# Charge and packing at the surface of an Rsd/AlgQ anti-sigma factor

An acidic protein surface poses a problem of compensation. Carboxylates are well solvated, and a binder that covers them must replace the water they lose with polar partners while fitting the nonpolar groups between them. The target here, an Rsd/AlgQ family anti-sigma factor from unclassified Gammaproteobacteria, presents such a surface across several helices. All structures and binding effects described below come from computation, and none from measurement.

Target sequence: MEDSTMAEQMVDVFAQERRFGTQELIDELLSERQEVLVLFCRLAGIDPYNHEKSILDELRDFCEILVDYTALTHFEIYERILEGKERRQNVIETAEEVHPRISELTTEIVAFNDKYDESDHALILNHLENDLSQLGMILANRIELEDRIIRALQE

Starting sequence of the 92-residue minibinder: GRAERRFRRLLAAIEAAIDLVEPLDHPAYDDRKELYVRLLRRFAQRVRNVIDRLAAAGDPDANRPDIRLDRRRLARIGDAVVEYRDDVRAAS

Predicted structure:
Amino acid sequence: MEDSTMAEQMVDVFAQERRFGTQELIDELLSERQEVLVLFCRLAGIDPYNHEKSILDELRDFCEILVDYTALTHFEIYERILEGKERRQNVIETAEEVHPRISELTTEIVAFNDKYDESDHALILNHLENDLSQLGMILANRIELEDRIIRALQE
Amino acid sequence: GRAERRFRRLLAAIEAAIDLVEPLDHPAYDDRKELYVRLLRRFAQRVRNVIDRLAAAGDPDANRPDIRLDRRRLARIGDAVVEYRDDVRAAS
């Protein structure tokens, strides 16, 4: 009785869809990752003097897909580690091993979105080129760790 | 229209997930809490932007923004915030 509130009841109703195959999860993850990388490459390769679409438009598109990707991978990864329902010991061990580093990298990705999402503040672009270079390394490192989890899920 | 109402319900669910997590504190889980709240707030803002685009378009089917949000992703968010609540309660 005291375990339920209106917020808990709403979240519980939306959480009822719980069955999804591992391969469908992996396919969706890889599809979102591909879109992030395509838009990242477009944004990182923009020549501000020769571009038909403004850098602000490309940055907006990139930040939107980056949020979608980050949310998907974070909650799928956290669910595997924190739920305790994963029974394959190799998956549990892999997730626990990479989780602290993935969490750090995810925080850095969110910091990029905090800085460059124009929805709630005016953008300052002085450091964008350097921030994108750093973000590229962050994404590459996170992808390596994600791939370790994906390989474990497929074994 | 119909798409706008669906995204408003989605926004309410995300905001409810934030409301569930934000008041629950435990030193063992501070980093996890902060990341959940920051990430969910960015996702809520993403959904607000979709709602604003649909309202501005006047035709919800003609200019629907591309967002990959479905019942499965909501279910995973719900599971994660419920597990956070349960972990904090068990540790307290």

At the outset, binder helix 2 lays leucines and aromatic residues against target V67, T70, H74, F75 and V110, with arginines reaching the surrounding acids. Helix 3 adds further salt bridges, and helix 1 touches the target's N-terminal region. Each candidate is made by editing the best design so far, the incumbent, and is compared with it.

## Helix 2 and the end of helix 3

The F43N candidate's predicted binding underperforms that of the starting design. Binder F43, in helix 2, rests against target V67, whereas with asparagine there the complex has no reliable pose. A small polar amide is probably a poor substitute for an aromatic ring beside valine. The starting design remains the incumbent.

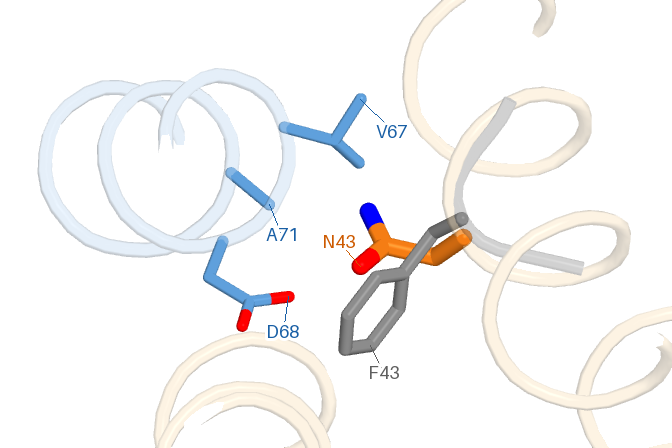
F43N near target V67, D68 and A71, with the candidate laid onto the earlier pose; close-ups show the old side chain in gray, the new one in orange and target residues in blue. Dashes in these pictures mark polar contacts in a single prediction; the text follows the consensus of the predictions, so the two can differ.

With D87R, the binder is predicted to grip the target better. The aspartate in helix 3 has no steady partner, but the arginine forms salt bridges with target E79 and E83, so the charge reversal plausibly suits this acidic edge. The pose also shifts: binder R32 reaches target E79, while helix 1 loses contact with target E8 and F14. This candidate becomes the incumbent.

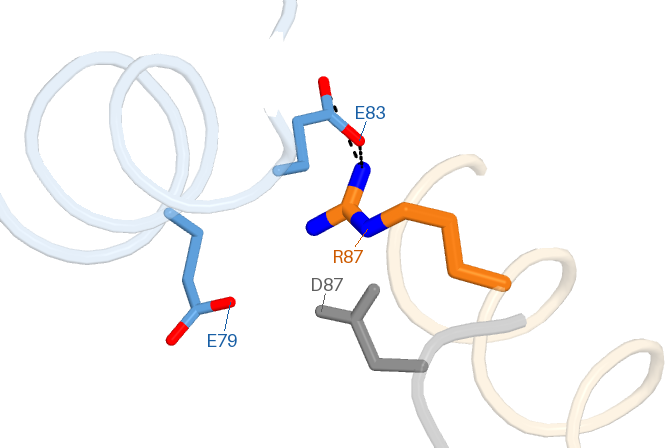
D87R with target E79 and E83, the old binder laid onto the new pose.

V50F appears to help predicted binding greatly, and it is carried forward. Neither valine nor phenylalanine at this helix 2 position touches the target steadily. Elsewhere, binder R42 gains packing against target D114 and binder R32 loses its bridge to target E79, changes that hardly explain so large a gain. The ring may improve the binder's internal packing, though this is conjecture.

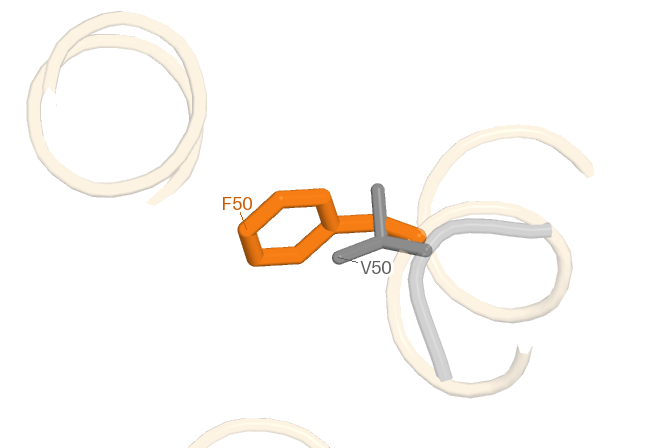
V50F, with no target residue close enough to be drawn.

## The face of helix 2 and the periphery

When L39V and R46T are examined together, predicted binding is greatly diminished. In the incumbent, binder L39 lies among target T70, A71, H74, F75 and V110, and binder R46 pairs with target E64 and D68. The candidate, which shortens the first side chain and removes the charge of the second, finds no dependable pose. Either edit could be responsible, and neither is kept.

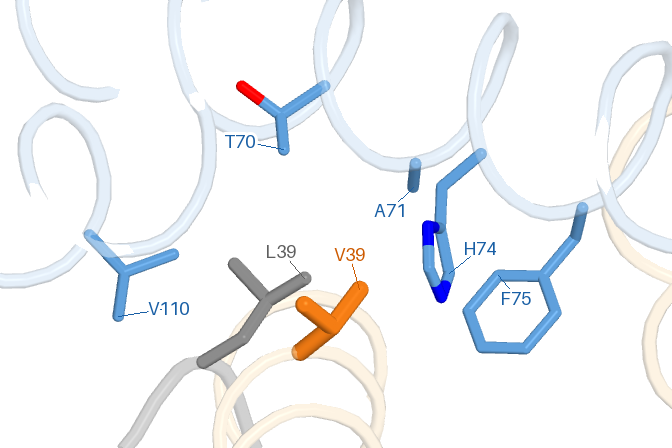
L39V among target T70, A71, H74, F75 and V110.

Modelled binding after R38I deteriorates sharply. Binder R38, in helix 2, both leans on target V110 and forms a salt bridge with target D114. Isoleucine keeps only the nonpolar contact, and in the shifted pose binder L39 leaves target V110. The position seems to need a charged tip as well as an aliphatic stem, and the arginine stays.

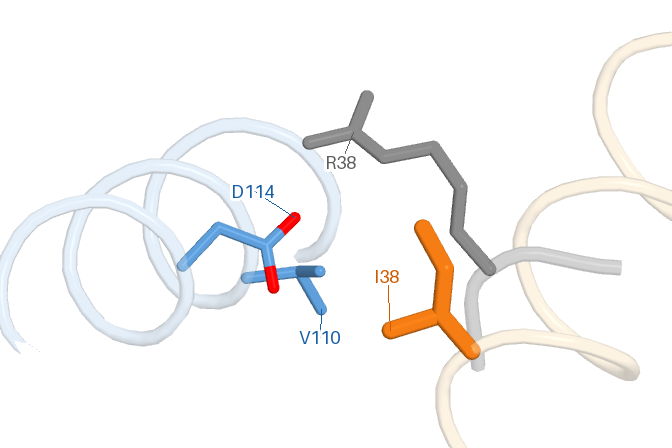
R38I with target V110 and D114, the old binder laid onto the new pose.

The E83G candidate falls far short of the incumbent in predicted binding and is discarded. Binder E83, in helix 3, has no steady target contact, and the glycine only grazes the target's own E83. The pose moves, bringing helix 1 back onto the target but parting binder L35 from target T107. Since no direct contact of the glutamate is lost, glycine's tendency to loosen helices is a possible cause.

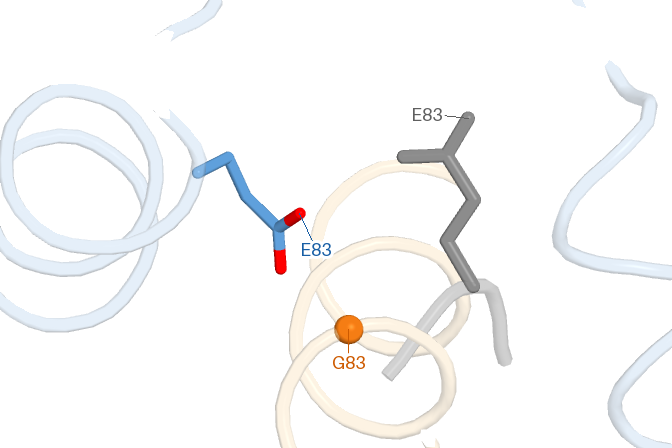
Binder E83G near target E83, the old binder laid onto the new pose.

With A28R, the modelled grip is much worse, and the edit is dropped. Binder A28 sits in a loop without a steady target partner, and the arginine candidate cannot be placed with confidence. The contacts offer no explanation, but the result suggests that added positive charge is not automatically useful against an acidic target.

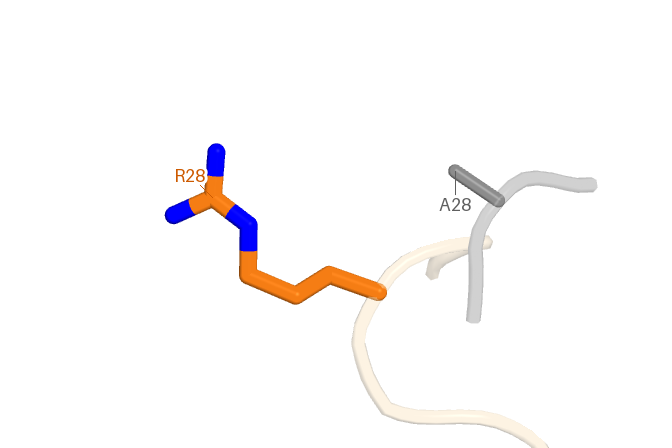
A28R, the candidate laid onto the earlier pose, with no target residue close enough to be drawn.

R46L seems to hurt predicted binding severely. Leucine still touches target E64 but cannot reproduce the arginine's salt bridges to target E64 and D68, and the binder shifts. This single edit supports the inference that position 46 needs its charge, which would also fit the earlier result with threonine. The incumbent stands.

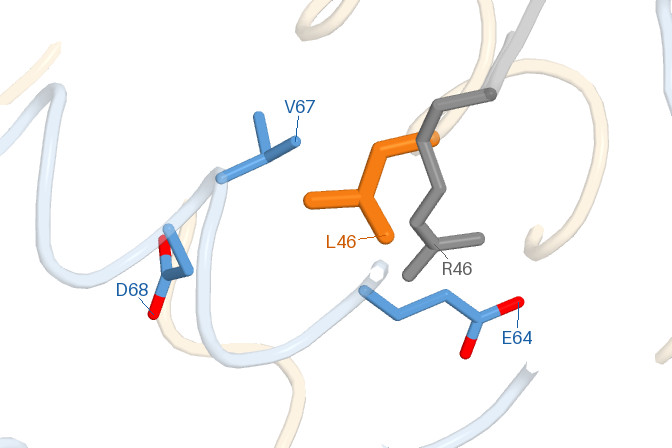
R46L with target E64, V67 and D68.

## Helix 3 and the flanking polar contacts

R73Q is examined next, and computed binding is much reduced by it. From helix 3, binder R73 lies along target E32, I65 and D68 and bridges to target E32 and E35. With glutamine, no convincing pose emerges. A neutral amide can donate hydrogen bonds, but it probably cannot compensate such clustered negative charge, and the edit is not retained.

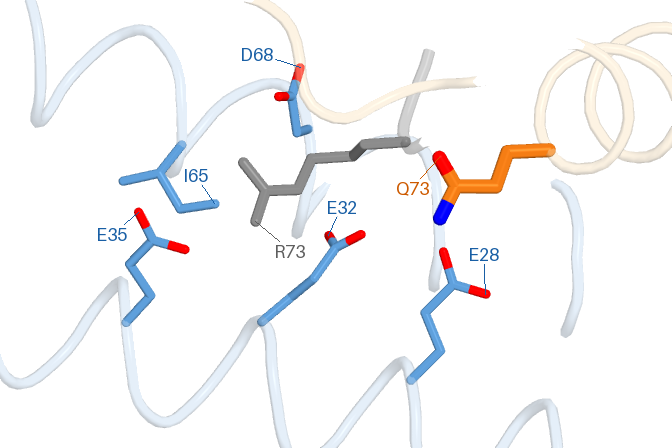
R73Q near target E28, E32, E35, I65 and D68, the candidate laid onto the earlier pose.

After L40M and R76Y together, predicted binding declines steeply. Methionine in helix 2 preserves the leucine's contact with target F75. Tyrosine in helix 3 gives up the arginine's bridge to target E28, lies against target R19, F20, L25, F75, E76 and R80, and hydrogen-bonds to the backbone of F20. The binder is displaced, with its L35 leaving target S103 and T107. Broader contact at one position thus need not signal a better complex, although the edits cannot be judged separately. Both are set aside.

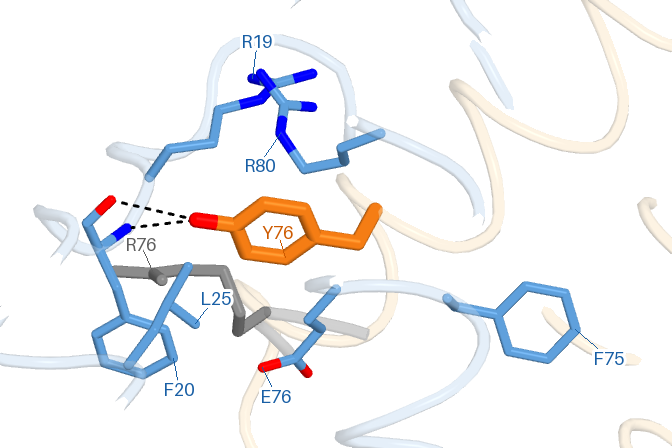
R76Y with target R19, F20, L25, F75, E76 and R80, the old binder laid onto the new pose.

The Q45A candidate is predicted to underperform the incumbent by a wide margin. Binder Q45, in helix 2, rests on target S119, whereas alanine merely brushes target D117 and S119. The pose shifts, and binder N49 loses its hydrogen bond to S119. The longer polar side chain may steady this end of the interface, and it is retained.

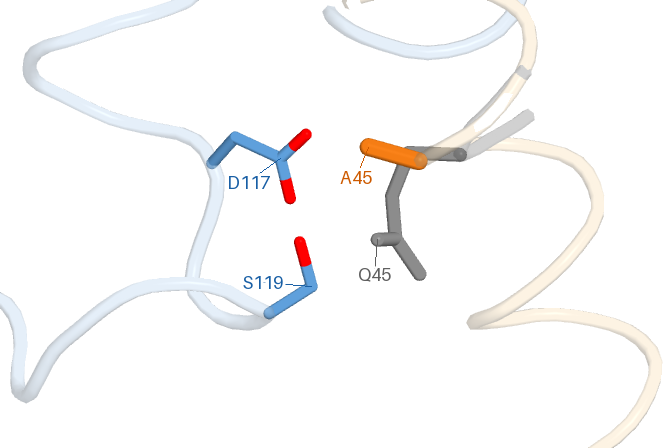
Q45A with target D117 and S119.

With R38N and E83D, the binder is expected to hold the target far less well, and the pair is rejected. No trustworthy pose is found. Asparagine lacks the reach and charge with which binder R38 engages target V110 and D114, in keeping with the result for isoleucine. Aspartate at binder position 83 replaces no steady contact but favors helices less than glutamate does, so either edit may contribute.

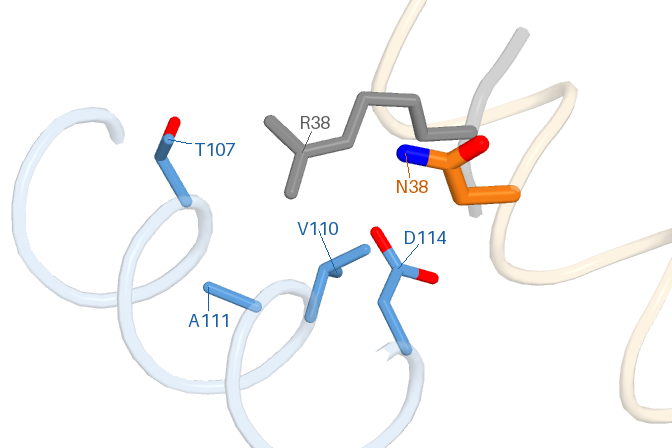
R38N near target T107, V110, A111 and D114, the candidate laid onto the earlier pose.

The combination of A62G and I77M appears very harmful to predicted binding. Binder position 62, in a loop, has no steady target contact before or after. In helix 3, binder I77 fits against target D68, A71 and L72, but methionine meets target F75 instead, in an altered pose. Loss of the isoleucine's fit or a more flexible loop could account for the decline. Neither edit is carried forward.

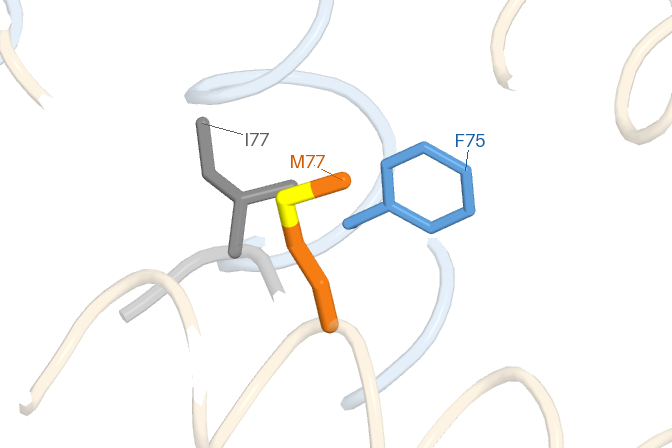
I77M with target F75, the old binder laid onto the new pose.

## Loops, outlying positions and the central patch

When D31E is examined, predicted binding is essentially unaffected. This binder loop position has no steady target contact with either acid, and the edit conserves charge. An unfavorable approach of binder R87 to target K85 disappears without evident benefit, so the incumbent is unchanged.

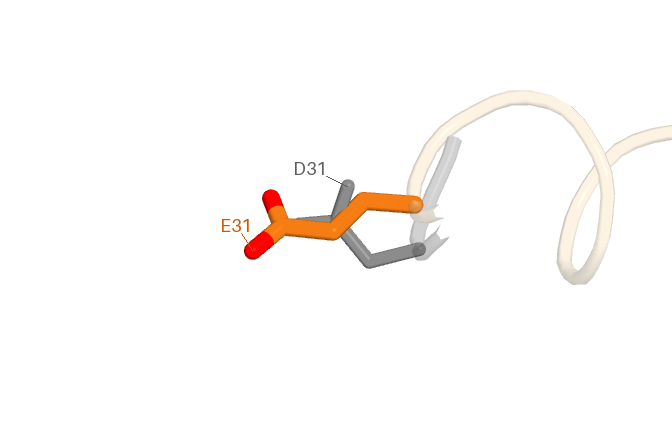
D31E, with no target residue close enough to be drawn.

Computed binding after V81M worsens considerably. Both side chains at this helix 3 position touch target F75, but with methionine the pose changes and binder L35 loses target T107. The longer chain may be too large for the space beside the ring, and valine stays.

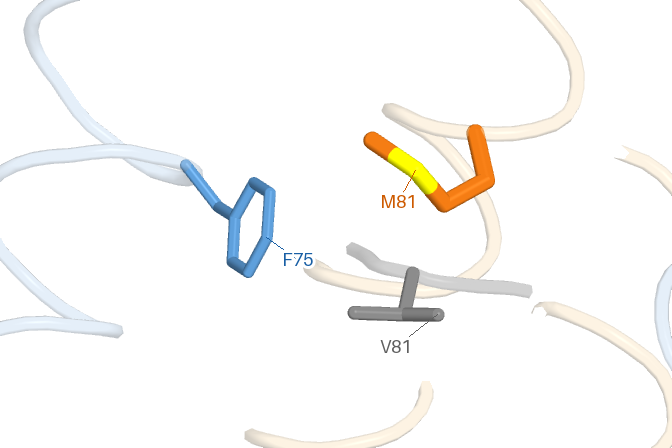
V81M with target F75, the old binder laid onto the new pose.

The candidate carrying V21T and A57E outperforms the incumbent in predicted binding and replaces it. Neither position, in binder helices 1 and 2 respectively, contacts the target steadily before or after. Elsewhere, binder Y29 gains a hydrogen bond and binder R32 a salt bridge to target E79, while binder R76 leaves target E28 and binder L39 leaves target V110. The benefit is presumably indirect and cannot be assigned to either edit.

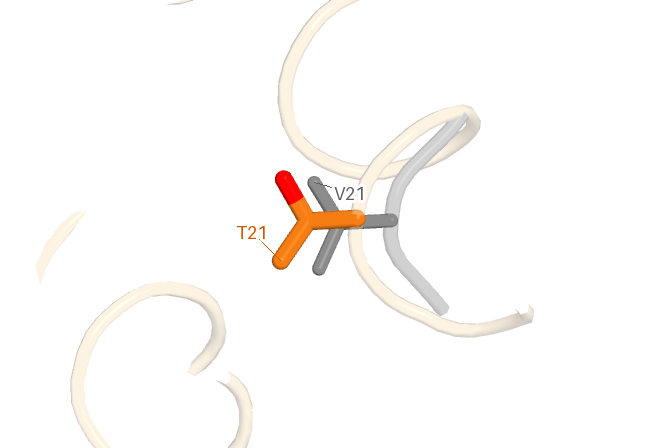
V21T, with no target residue close enough to be drawn.

With A28F and L39I, the predicted grip is about the same. Binder A28 only skims target E83, whereas phenylalanine packs against target L82 and E83, and isoleucine keeps the leucine's contacts with target T70, A71, H74 and F75. Binder R32 and Y36, however, lose their polar links to target E79, so gains and losses may cancel. The tolerance of phenylalanine suggests that bulk alone does not explain the result with arginine at position 28. The incumbent is kept.

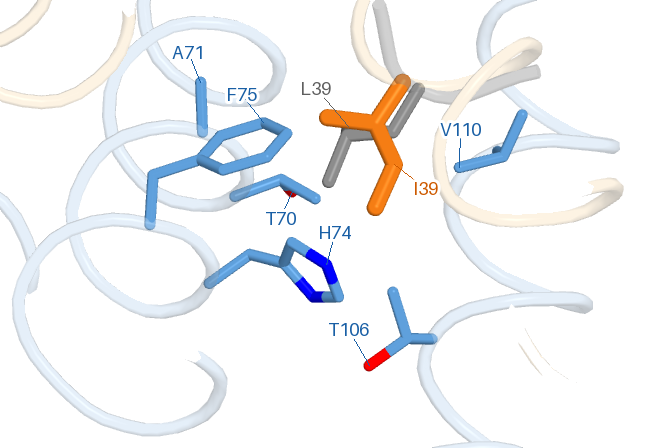
L39I among target T70, A71, H74, F75, T106 and V110.

R73A with R87L seems to weaken predicted binding greatly. Binder R73 gives up its bridges to target E28, E32 and E35, and the alanine settles against target A71 and L72 in a shifted pose. Leucine at 87 has no steady contact where arginine engages target E79 and E83. The individual costs are unresolved, but the earlier single edits at both positions also favor arginine. The pair is discarded.

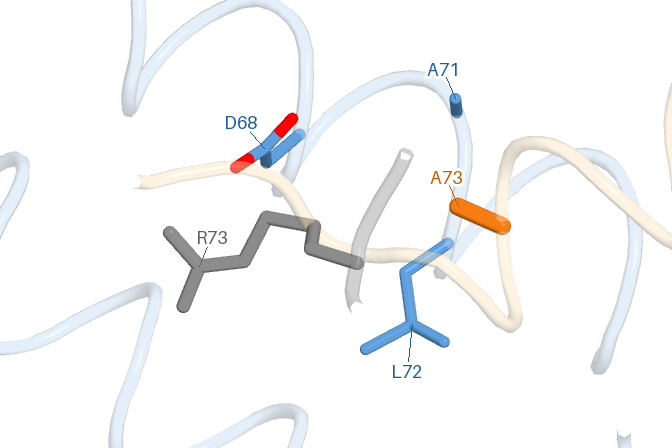
R73A with target D68, A71 and L72, the old binder laid onto the new pose.

## The interface as a whole

The best design overall carries D87R, V50F, V21T and A57E. It is predicted to bind far better than the starting design, with a confidently modelled interface.

Final sequence: GRAERRFRRLLAAIEAAIDLTEPLDHPAYDDRKELYVRLLRRFAQRVRNFIDRLAAEGDPDANRPDIRLDRRRLARIGDAVVEYRDRVRAAS

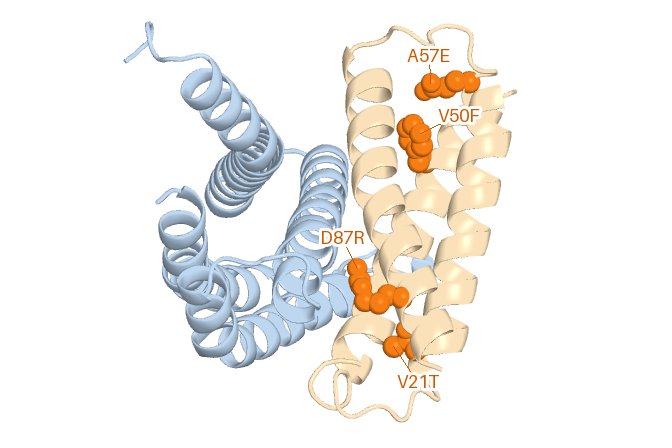
The final complex, with the target in pale blue, the binder in pale orange and the side chains that differ from the start as orange spheres.

The predictions favor a fitted nonpolar center bordered by arginines. Binder L39, L40, F43, I77 and V81 cover the patch formed by target V67, A71, L72, H74 and F75. Position 43 prefers the aromatic ring to a small amide and position 81 prefers valine to methionine, while position 39 accepts isoleucine, at least alongside A28F.

Around this center, the best-supported charges are binder R38 against target D114, R46 against E64 and D68, R73 against E28, E32 and E35, and R87 against E79. Binder R42 and R76 also form salt bridges, though neither is tested alone. Binder Q45 supplies a long polar side chain beside target S119. Away from the target, the predictions favor phenylalanine at binder position 50 and the pairing of T21 with E57, for reasons the contacts leave open.

They argue against neutralizing the bridging arginines, trimming Q45, placing glycine at binder position 83, or adding positive charge without an evident partner, as at position 28. What this target appears to want is positive charge placed where it can meet a carboxylate, on a binder whose nonpolar face fits closely around target F75.